User: The target is UPF0102 protein SAMN04488242_1074, from Actinomycetes.

Target sequence: MVRLGKVSRALGNHGERCAARYLETLGLEIVERNWRCPRGELDIVAFDPAEDTLVFVEVKTRSGPGFGSPLEAITYAKARRLYQLALLWLGSSGRRARHIRVDGVGVLFGGGAPQISHIRGIAS

Starting antibody Fv, numbered sequentially along each chain: VH: EVQLLESGGGLVQPGGSLRLSCAASGFTFSDASLSWVRQAPGKGLEWVSSIRRVRGATYYADSVKGRFTISRDNSKNTLYLQMNSLRAEDTAVYYCAREGELSRNSEENEPVWGQGTTVTVSS VL: QAVLTQPASLSASPGASASLTCTLRSGISVFNKDIYWYQQKPGSPPQYLLRYLSDLFKQQGSGVPSRFSGSKDASANAGILLISGLQSEDEADYYCMINLPKGNVFGGGTKLTVL

All structures and outcomes here are computed predictions rather than measurements.

The first mutant is heavy R53Y. Heavy Arg53 forms a salt bridge with target Asp52 and hydrogen-bonds to the backbone of target Arg96, close to that residue's positive charge. After this change, how well does the antibody bind?

Advisor: Probably less well than before. The mutant cannot be placed reliably on the target, so its contacts are unknown. Tyrosine has no charge to pair with Asp52, which may explain the loss. The starting design remains the incumbent, the best so far.

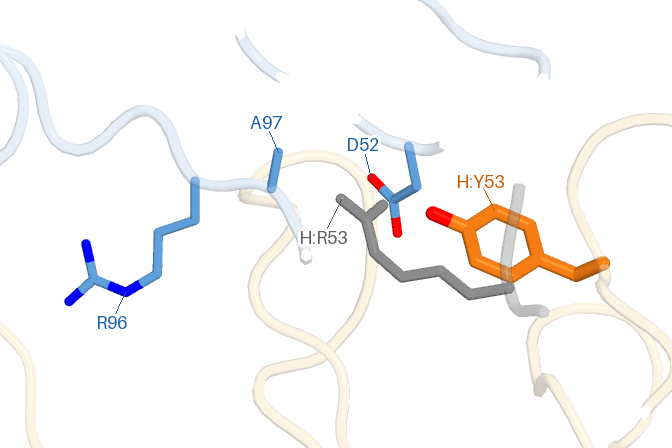
Heavy R53Y near target Asp52, Arg96 and Ala97, with the old side chain gray, the new one orange and target residues blue. The close-ups each come from a single predicted structure, whose polar contacts are dashed; the text goes by what most predictions agree on, which may be fewer bonds.

User: Light Pro101, in CDR-L3, only grazes target Glu51 and His99. Say what light P101I does to the interaction.

Advisor: It is predicted to tighten it greatly. Isoleucine rests against both residues, probably because its branched side chain spans a gap that the compact ring leaves open. Elsewhere, light Phe31 reaches target Ala123 and light Leu56 reaches target Gln84, while heavy Tyr59 loses its hydrogen bond to the backbone of target Ala50. This mutant becomes the incumbent.

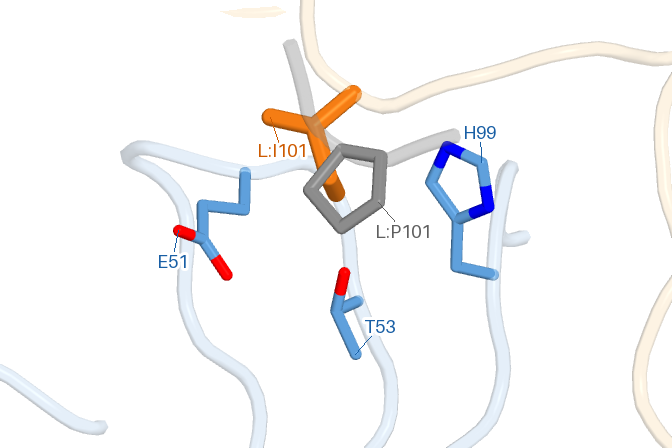
Light P101I with target Glu51, Thr53 and His99.

User: Next is heavy D31G + S103Y + R104G. Asp31 hydrogen-bonds through its backbone to target Arg96, Ser103 lies against that arginine, and Arg104 touches target Gly91 and bonds to its backbone. Would you expect these changes to loosen the hold?

Advisor: Yes, the modelled hold loosens sharply. Heavy Gly31 and Tyr103 keep the Arg96 contacts, but Gly104 leaves Gly91 and merely brushes target Arg95. Light Leu56 also loses target Gln84. Added bulk or floppier loops could be responsible, but no single change can be blamed.

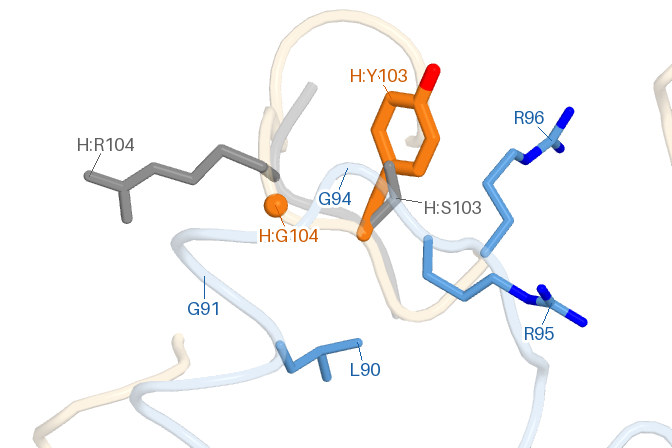
Heavy S103Y + R104G with target Leu90, Gly91, Gly94, Arg95 and Arg96.

User: Light Asn32, in CDR-L1, leans on target Tyr83. How well does the antibody bind after light N32D?

Advisor: Probably far less well than the incumbent. No dependable bound arrangement emerges, so there are no contacts to explain the drop.

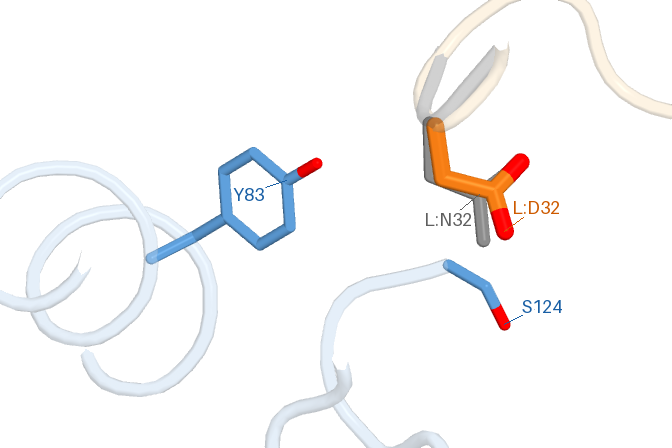
Light N32D laid onto the earlier design's pose, with target Tyr83 and Ser124.

User: Heavy Ser103, in CDR-H3, sits against target Arg96. What does heavy S103D do to the interaction?

Advisor: It is expected to loosen it a great deal. Aspartate still touches Arg96 but forms no salt bridge. Heavy Glu99 and Gly100 gain contacts with target Arg98, while light Phe31 loses target Ala123 and light Leu56 loses target Gln84 and Leu87. Another negative charge in an already acidic loop may shift the fit at the light chain's expense.

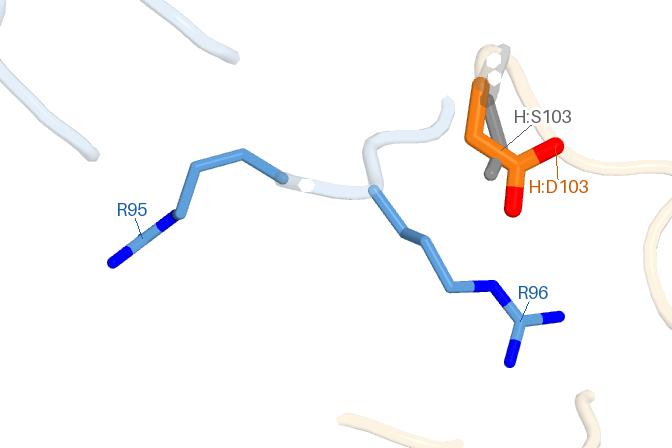
Heavy S103D with target Arg95 and Arg96.

User: Heavy Val54, in CDR-H2, nestles against target Pro49 and Asp52. Would you expect heavy V54N to loosen the hold?

Advisor: Yes, the predicted hold is much weaker. Asparagine finds no lasting contact with the target. A nonpolar side chain probably suits the proline ring better than an amide that prefers water.

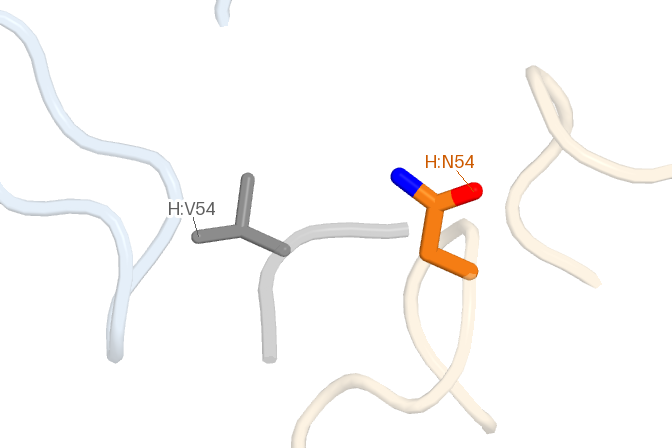
Heavy V54N, with the old binder laid onto the new pose and no target residue near enough to draw.

User: Now take heavy V54E with light F57W + L100W. Heavy Val54 contacts target Pro49 and Asp52, light Phe57 covers target Leu87 and Leu90, and light Leu100 skims target Arg98 and His99. How well does this mutant bind?

Advisor: Probably less well than the incumbent. Light Trp57 keeps both leucines and bonds to the Leu87 backbone, the light Trp100 backbone bonds to His99, and light Ser29 bonds to target Arg80. However, heavy Glu54 has no stable partner, and heavy Leu102, light Phe31 and light Leu56 lose target Arg98, Ala123 and Gln84, respectively. A polar residue at heavy 54 is again a plausible cost, though it is not isolated here.

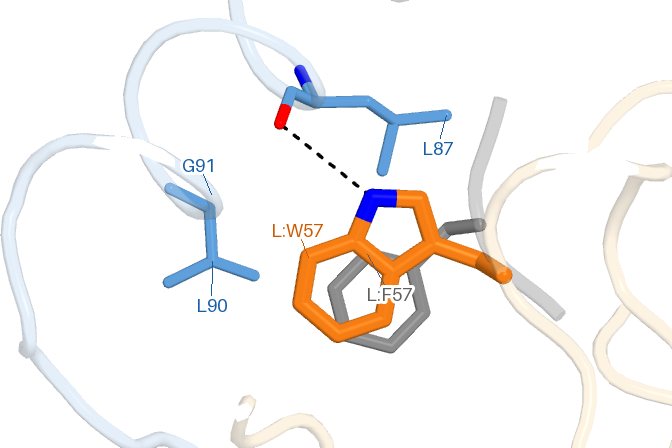
Light F57W with target Leu87, Leu90 and Gly91.

User: Light Asn99, in CDR-L3, touches target Arg98 and hydrogen-bonds to it. Say what light N99Q does to the interaction.

Advisor: It tightens the computed interaction. Glutamine stays against Arg98 without that hydrogen bond, and the backbone of light Leu100 bonds to the arginine instead. The longer side chain may let the loop settle with its backbone better placed. This is the new incumbent, carrying light N99Q + P101I.

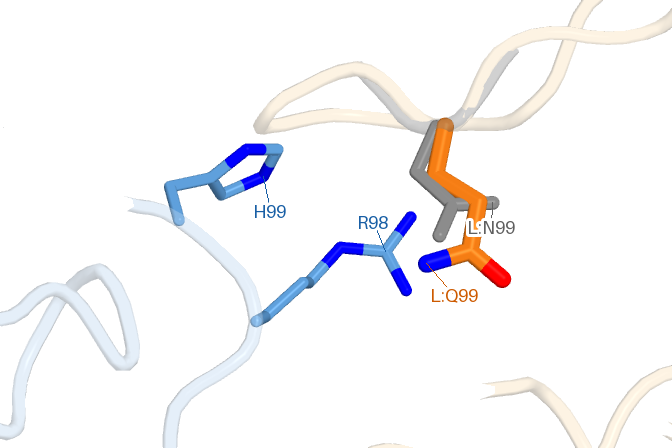
Light N99Q with target Arg98 and His99.

User: Light Leu100 now has that backbone bond to target Arg98. Would you expect light L100P to loosen the hold?

Advisor: No, the predicted hold is about the same. Proline keeps the bond, presumably through its carbonyl oxygen, and light Gln99 adds a backbone bond to target His99. The leucine side chain seems to contribute little. With no clear gain, the incumbent stays.

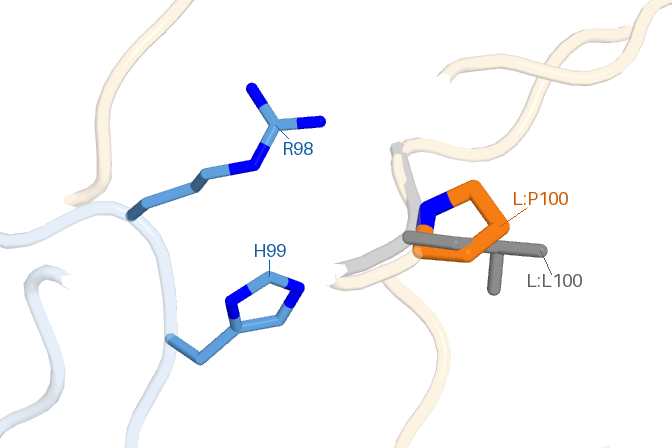
Light L100P with target Arg98 and His99.

User: Consider heavy R53K + Y59H with light L100F. Heavy Arg53 pairs with target Asp52 and both touches and hydrogen-bonds to target Arg96. Heavy Tyr59 hardly reaches target Ala50, and light Leu100 bonds to target Arg98. How well does this one bind?

Advisor: Probably less well than before. Heavy Lys53 keeps only the unfavorable closeness to Arg96's charge, heavy His59 has no consistent contact, and light Phe100 retains the backbone bond. Heavy Glu101 gains a salt bridge with Arg96, but light Phe31 loses target Ala123 and light Leu56 loses target Leu87. Lysine may lack arginine's reach and bonding geometry, although the other changes could share the blame.

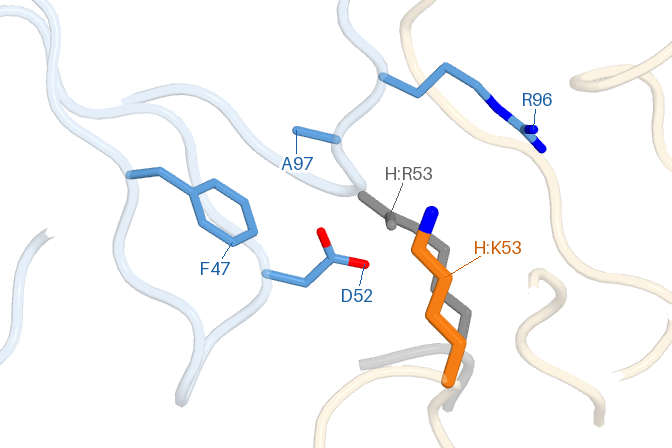
Heavy R53K with target Phe47, Asp52, Arg96 and Ala97.

User: What does light N32D + Q99N + L100P do to the interaction? In the incumbent, light Asn32 touches target Tyr83, while light Gln99 and the Leu100 backbone engage target Arg98.

Advisor: It is predicted to tighten it. Asp32 touches target Tyr83 and Ser124, the restored Asn99 lies against Arg98 and makes backbone bonds to it and target His99, and Pro100 keeps its bond to Arg98.

Only L100P separates this sequence from the earlier N32D mutant, which fares badly, yet L100P is neutral beside Gln99. The changes therefore seem to depend on one another, perhaps because proline stiffens CDR-L3 in a shape that suits this combination. The incumbent now carries light N32D + L100P + P101I.

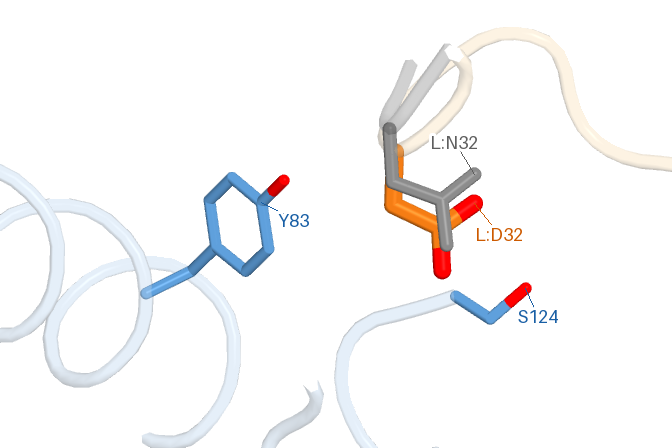
Light N32D with target Tyr83 and Ser124.

User: Heavy Leu102, in CDR-H3, bonds backbone to backbone with target Ala97 and fits against target Arg98, His99 and Ile100. Would you expect heavy L102F to loosen the hold?

Advisor: Yes, the modelled hold loosens greatly. Phenylalanine keeps the same partners, while around target Arg96, heavy Asp31 loses its backbone bond and heavy Glu101 gains a salt bridge. These contacts do not readily explain so large a drop, though the rigid ring may be too bulky for the space.

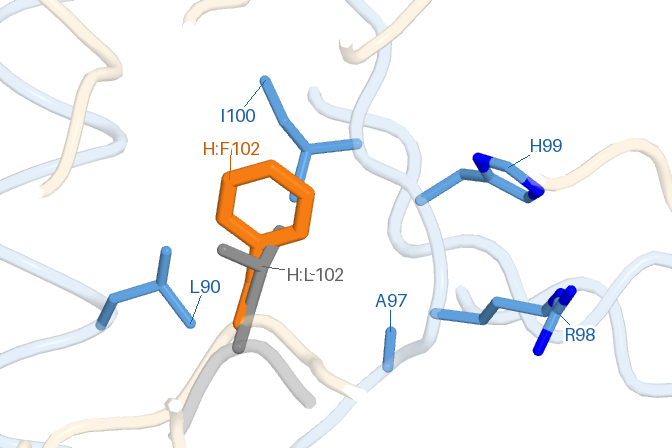
Heavy L102F with target Leu90, Ala97, Arg98, His99 and Ile100.

User: Heavy Arg55 touches target Pro49, heavy Ser103 touches target Arg96, and light Leu56, in CDR-L2, lies along target Gln84, Leu87 and Leu88. After heavy R55M + S103P with light L56H, how well does the antibody bind?

Advisor: Probably much less well. Heavy Met55 reaches target Pro49 and Ala50, and heavy Pro103 still meets Arg96, but light His56 has no steady grip on the helix. Heavy Glu108 loses its salt bridge with Arg96 and heavy Arg104 leaves target Gly91, although heavy Glu101 and light Phe57 gain contacts. Lost hydrophobic packing and a reshaped CDR-H3 are both plausible causes.

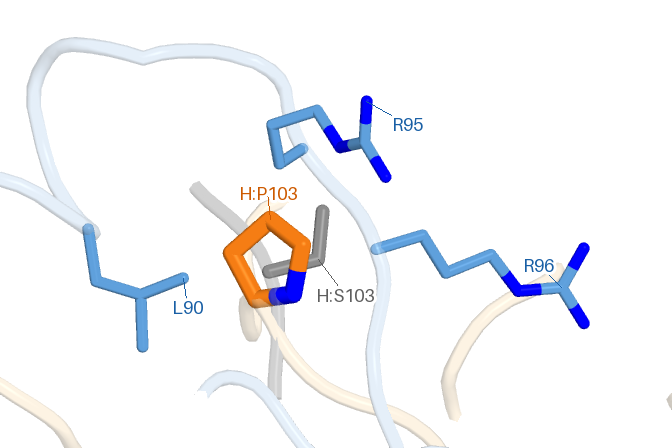
Heavy S103P with target Leu90, Arg95 and Arg96.

User: Light Phe31, in CDR-L1, sits among target Arg80, Tyr83 and Ala123. Say what light F31D does to the interaction.

Advisor: It is expected to loosen it severely. Aspartate holds none of those contacts, even with an arginine nearby. This patch apparently needs a broad nonpolar surface more than a complementary charge.

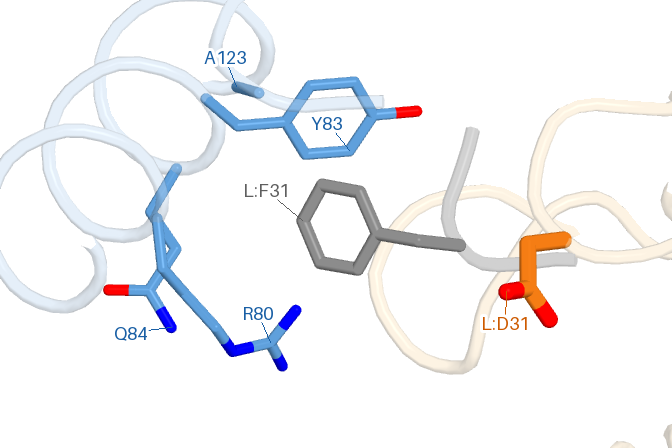
Light F31D with target Arg80, Tyr83, Gln84 and Ala123.

User: Heavy Arg53, in CDR-H2, links target Asp52 with the backbone of target Arg96, despite the latter's like charge. Would you expect heavy R53E to loosen the hold?

Advisor: Yes, by a large predicted margin. The mutant has no trustworthy placement on the target. Glutamate could in principle attract Arg96, but it gives up the salt bridge with Asp52 and probably repels that residue.

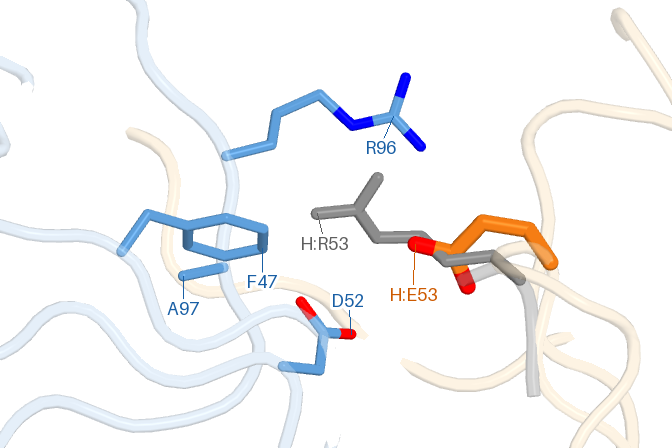
Heavy R53E with target Phe47, Asp52, Arg96 and Ala97.

User: Heavy Arg104, in CDR-H3, rests on target Gly91. How well does the antibody bind after heavy R104Q?

Advisor: Probably about as well as before. Glutamine makes the same contact, which suggests that the positive charge is dispensable here. The incumbent keeps its arginine.

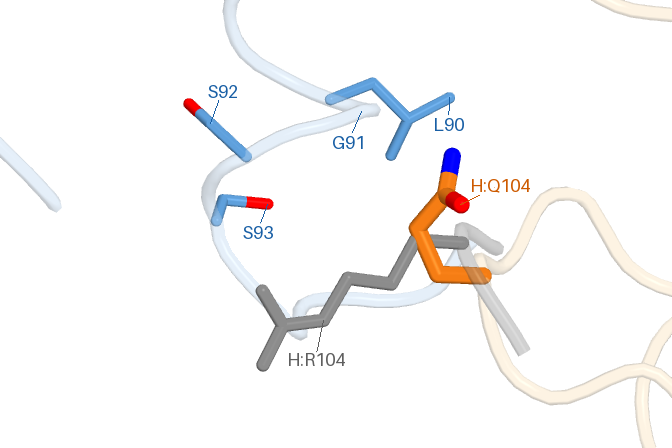
Heavy R104Q with target Leu90, Gly91, Ser92 and Ser93.

User: Heavy Asp31, in CDR-H1, bonds through its backbone to target Arg96. What does heavy D31E do to the interaction?

Advisor: Nothing notable; the computed interaction holds. Glutamate preserves the charge and the bond, and side-chain length probably matters little to a backbone contact. The change is not carried forward.

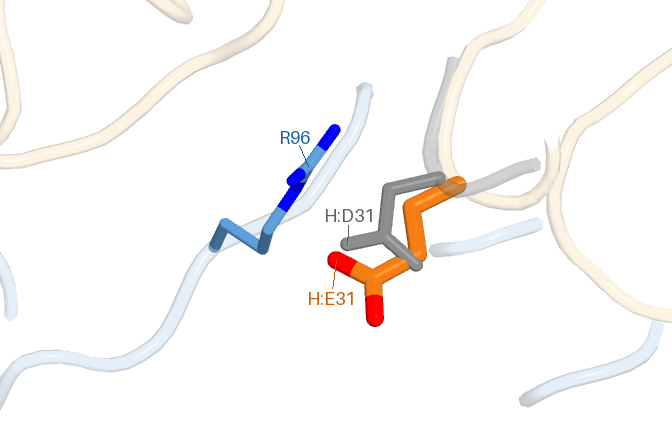
Heavy D31E with target Arg96.

User: Which design is best overall?

Advisor: The one carrying light N32D + L100P + P101I, with the heavy chain unchanged. It is predicted to bind far better than the start, and its interface is modelled with confidence.

Its sequence: VH: EVQLLESGGGLVQPGGSLRLSCAASGFTFSDASLSWVRQAPGKGLEWVSSIRRVRGATYYADSVKGRFTISRDNSKNTLYLQMNSLRAEDTAVYYCAREGELSRNSEENEPVWGQGTTVTVSS VL: QAVLTQPASLSASPGASASLTCTLRSGISVFDKDIYWYQQKPGSPPQYLLRYLSDLFKQQGSGVPSRFSGSKDASANAGILLISGLQSEDEADYYCMINPIKGNVFGGGTKLTVL

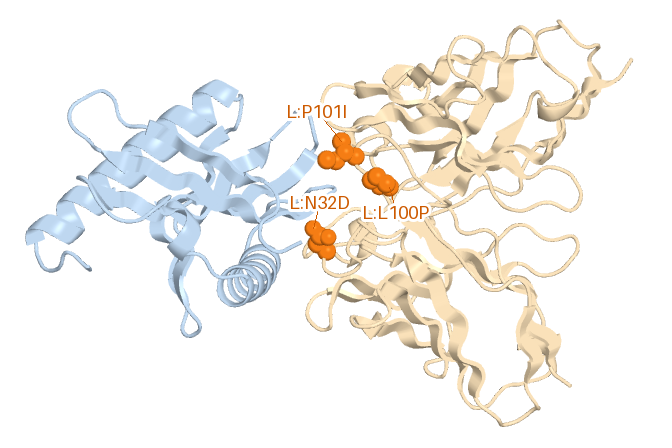
The whole final complex, with the target pale blue, the binder pale orange and side chains that differ from the start as orange spheres.

User: What does this target want from a binder?

Advisor: Around target Pro49 and Asp52, the predictions favor arginine at heavy 53 for the salt bridge and a small nonpolar residue such as valine at heavy 54. Along target Arg96 to Ile100, they favor leucine at heavy 102, serine at heavy 103, an acid at heavy 99 to pair with target Arg98, and backbone hydrogen bonds from CDR-L3. Isoleucine at light 101 extends the contact to target Glu51.

The target's helical surface from Arg80 to Gly91 is predicted to suit hydrophobic side chains, namely light Phe31, Leu56 and Phe57, with the clearest evidence for Phe31. Light Asp32 is favored only alongside light Asn99 and Pro100. There is some freedom at heavy 31, which accepts glutamate, and heavy 104, which accepts glutamine.

The predictions argue against tyrosine or glutamate at heavy 53, polar residues at heavy 54, phenylalanine at heavy 102, and aspartate at heavy 103 or light 31, even though a target arginine lies beside each of those last two.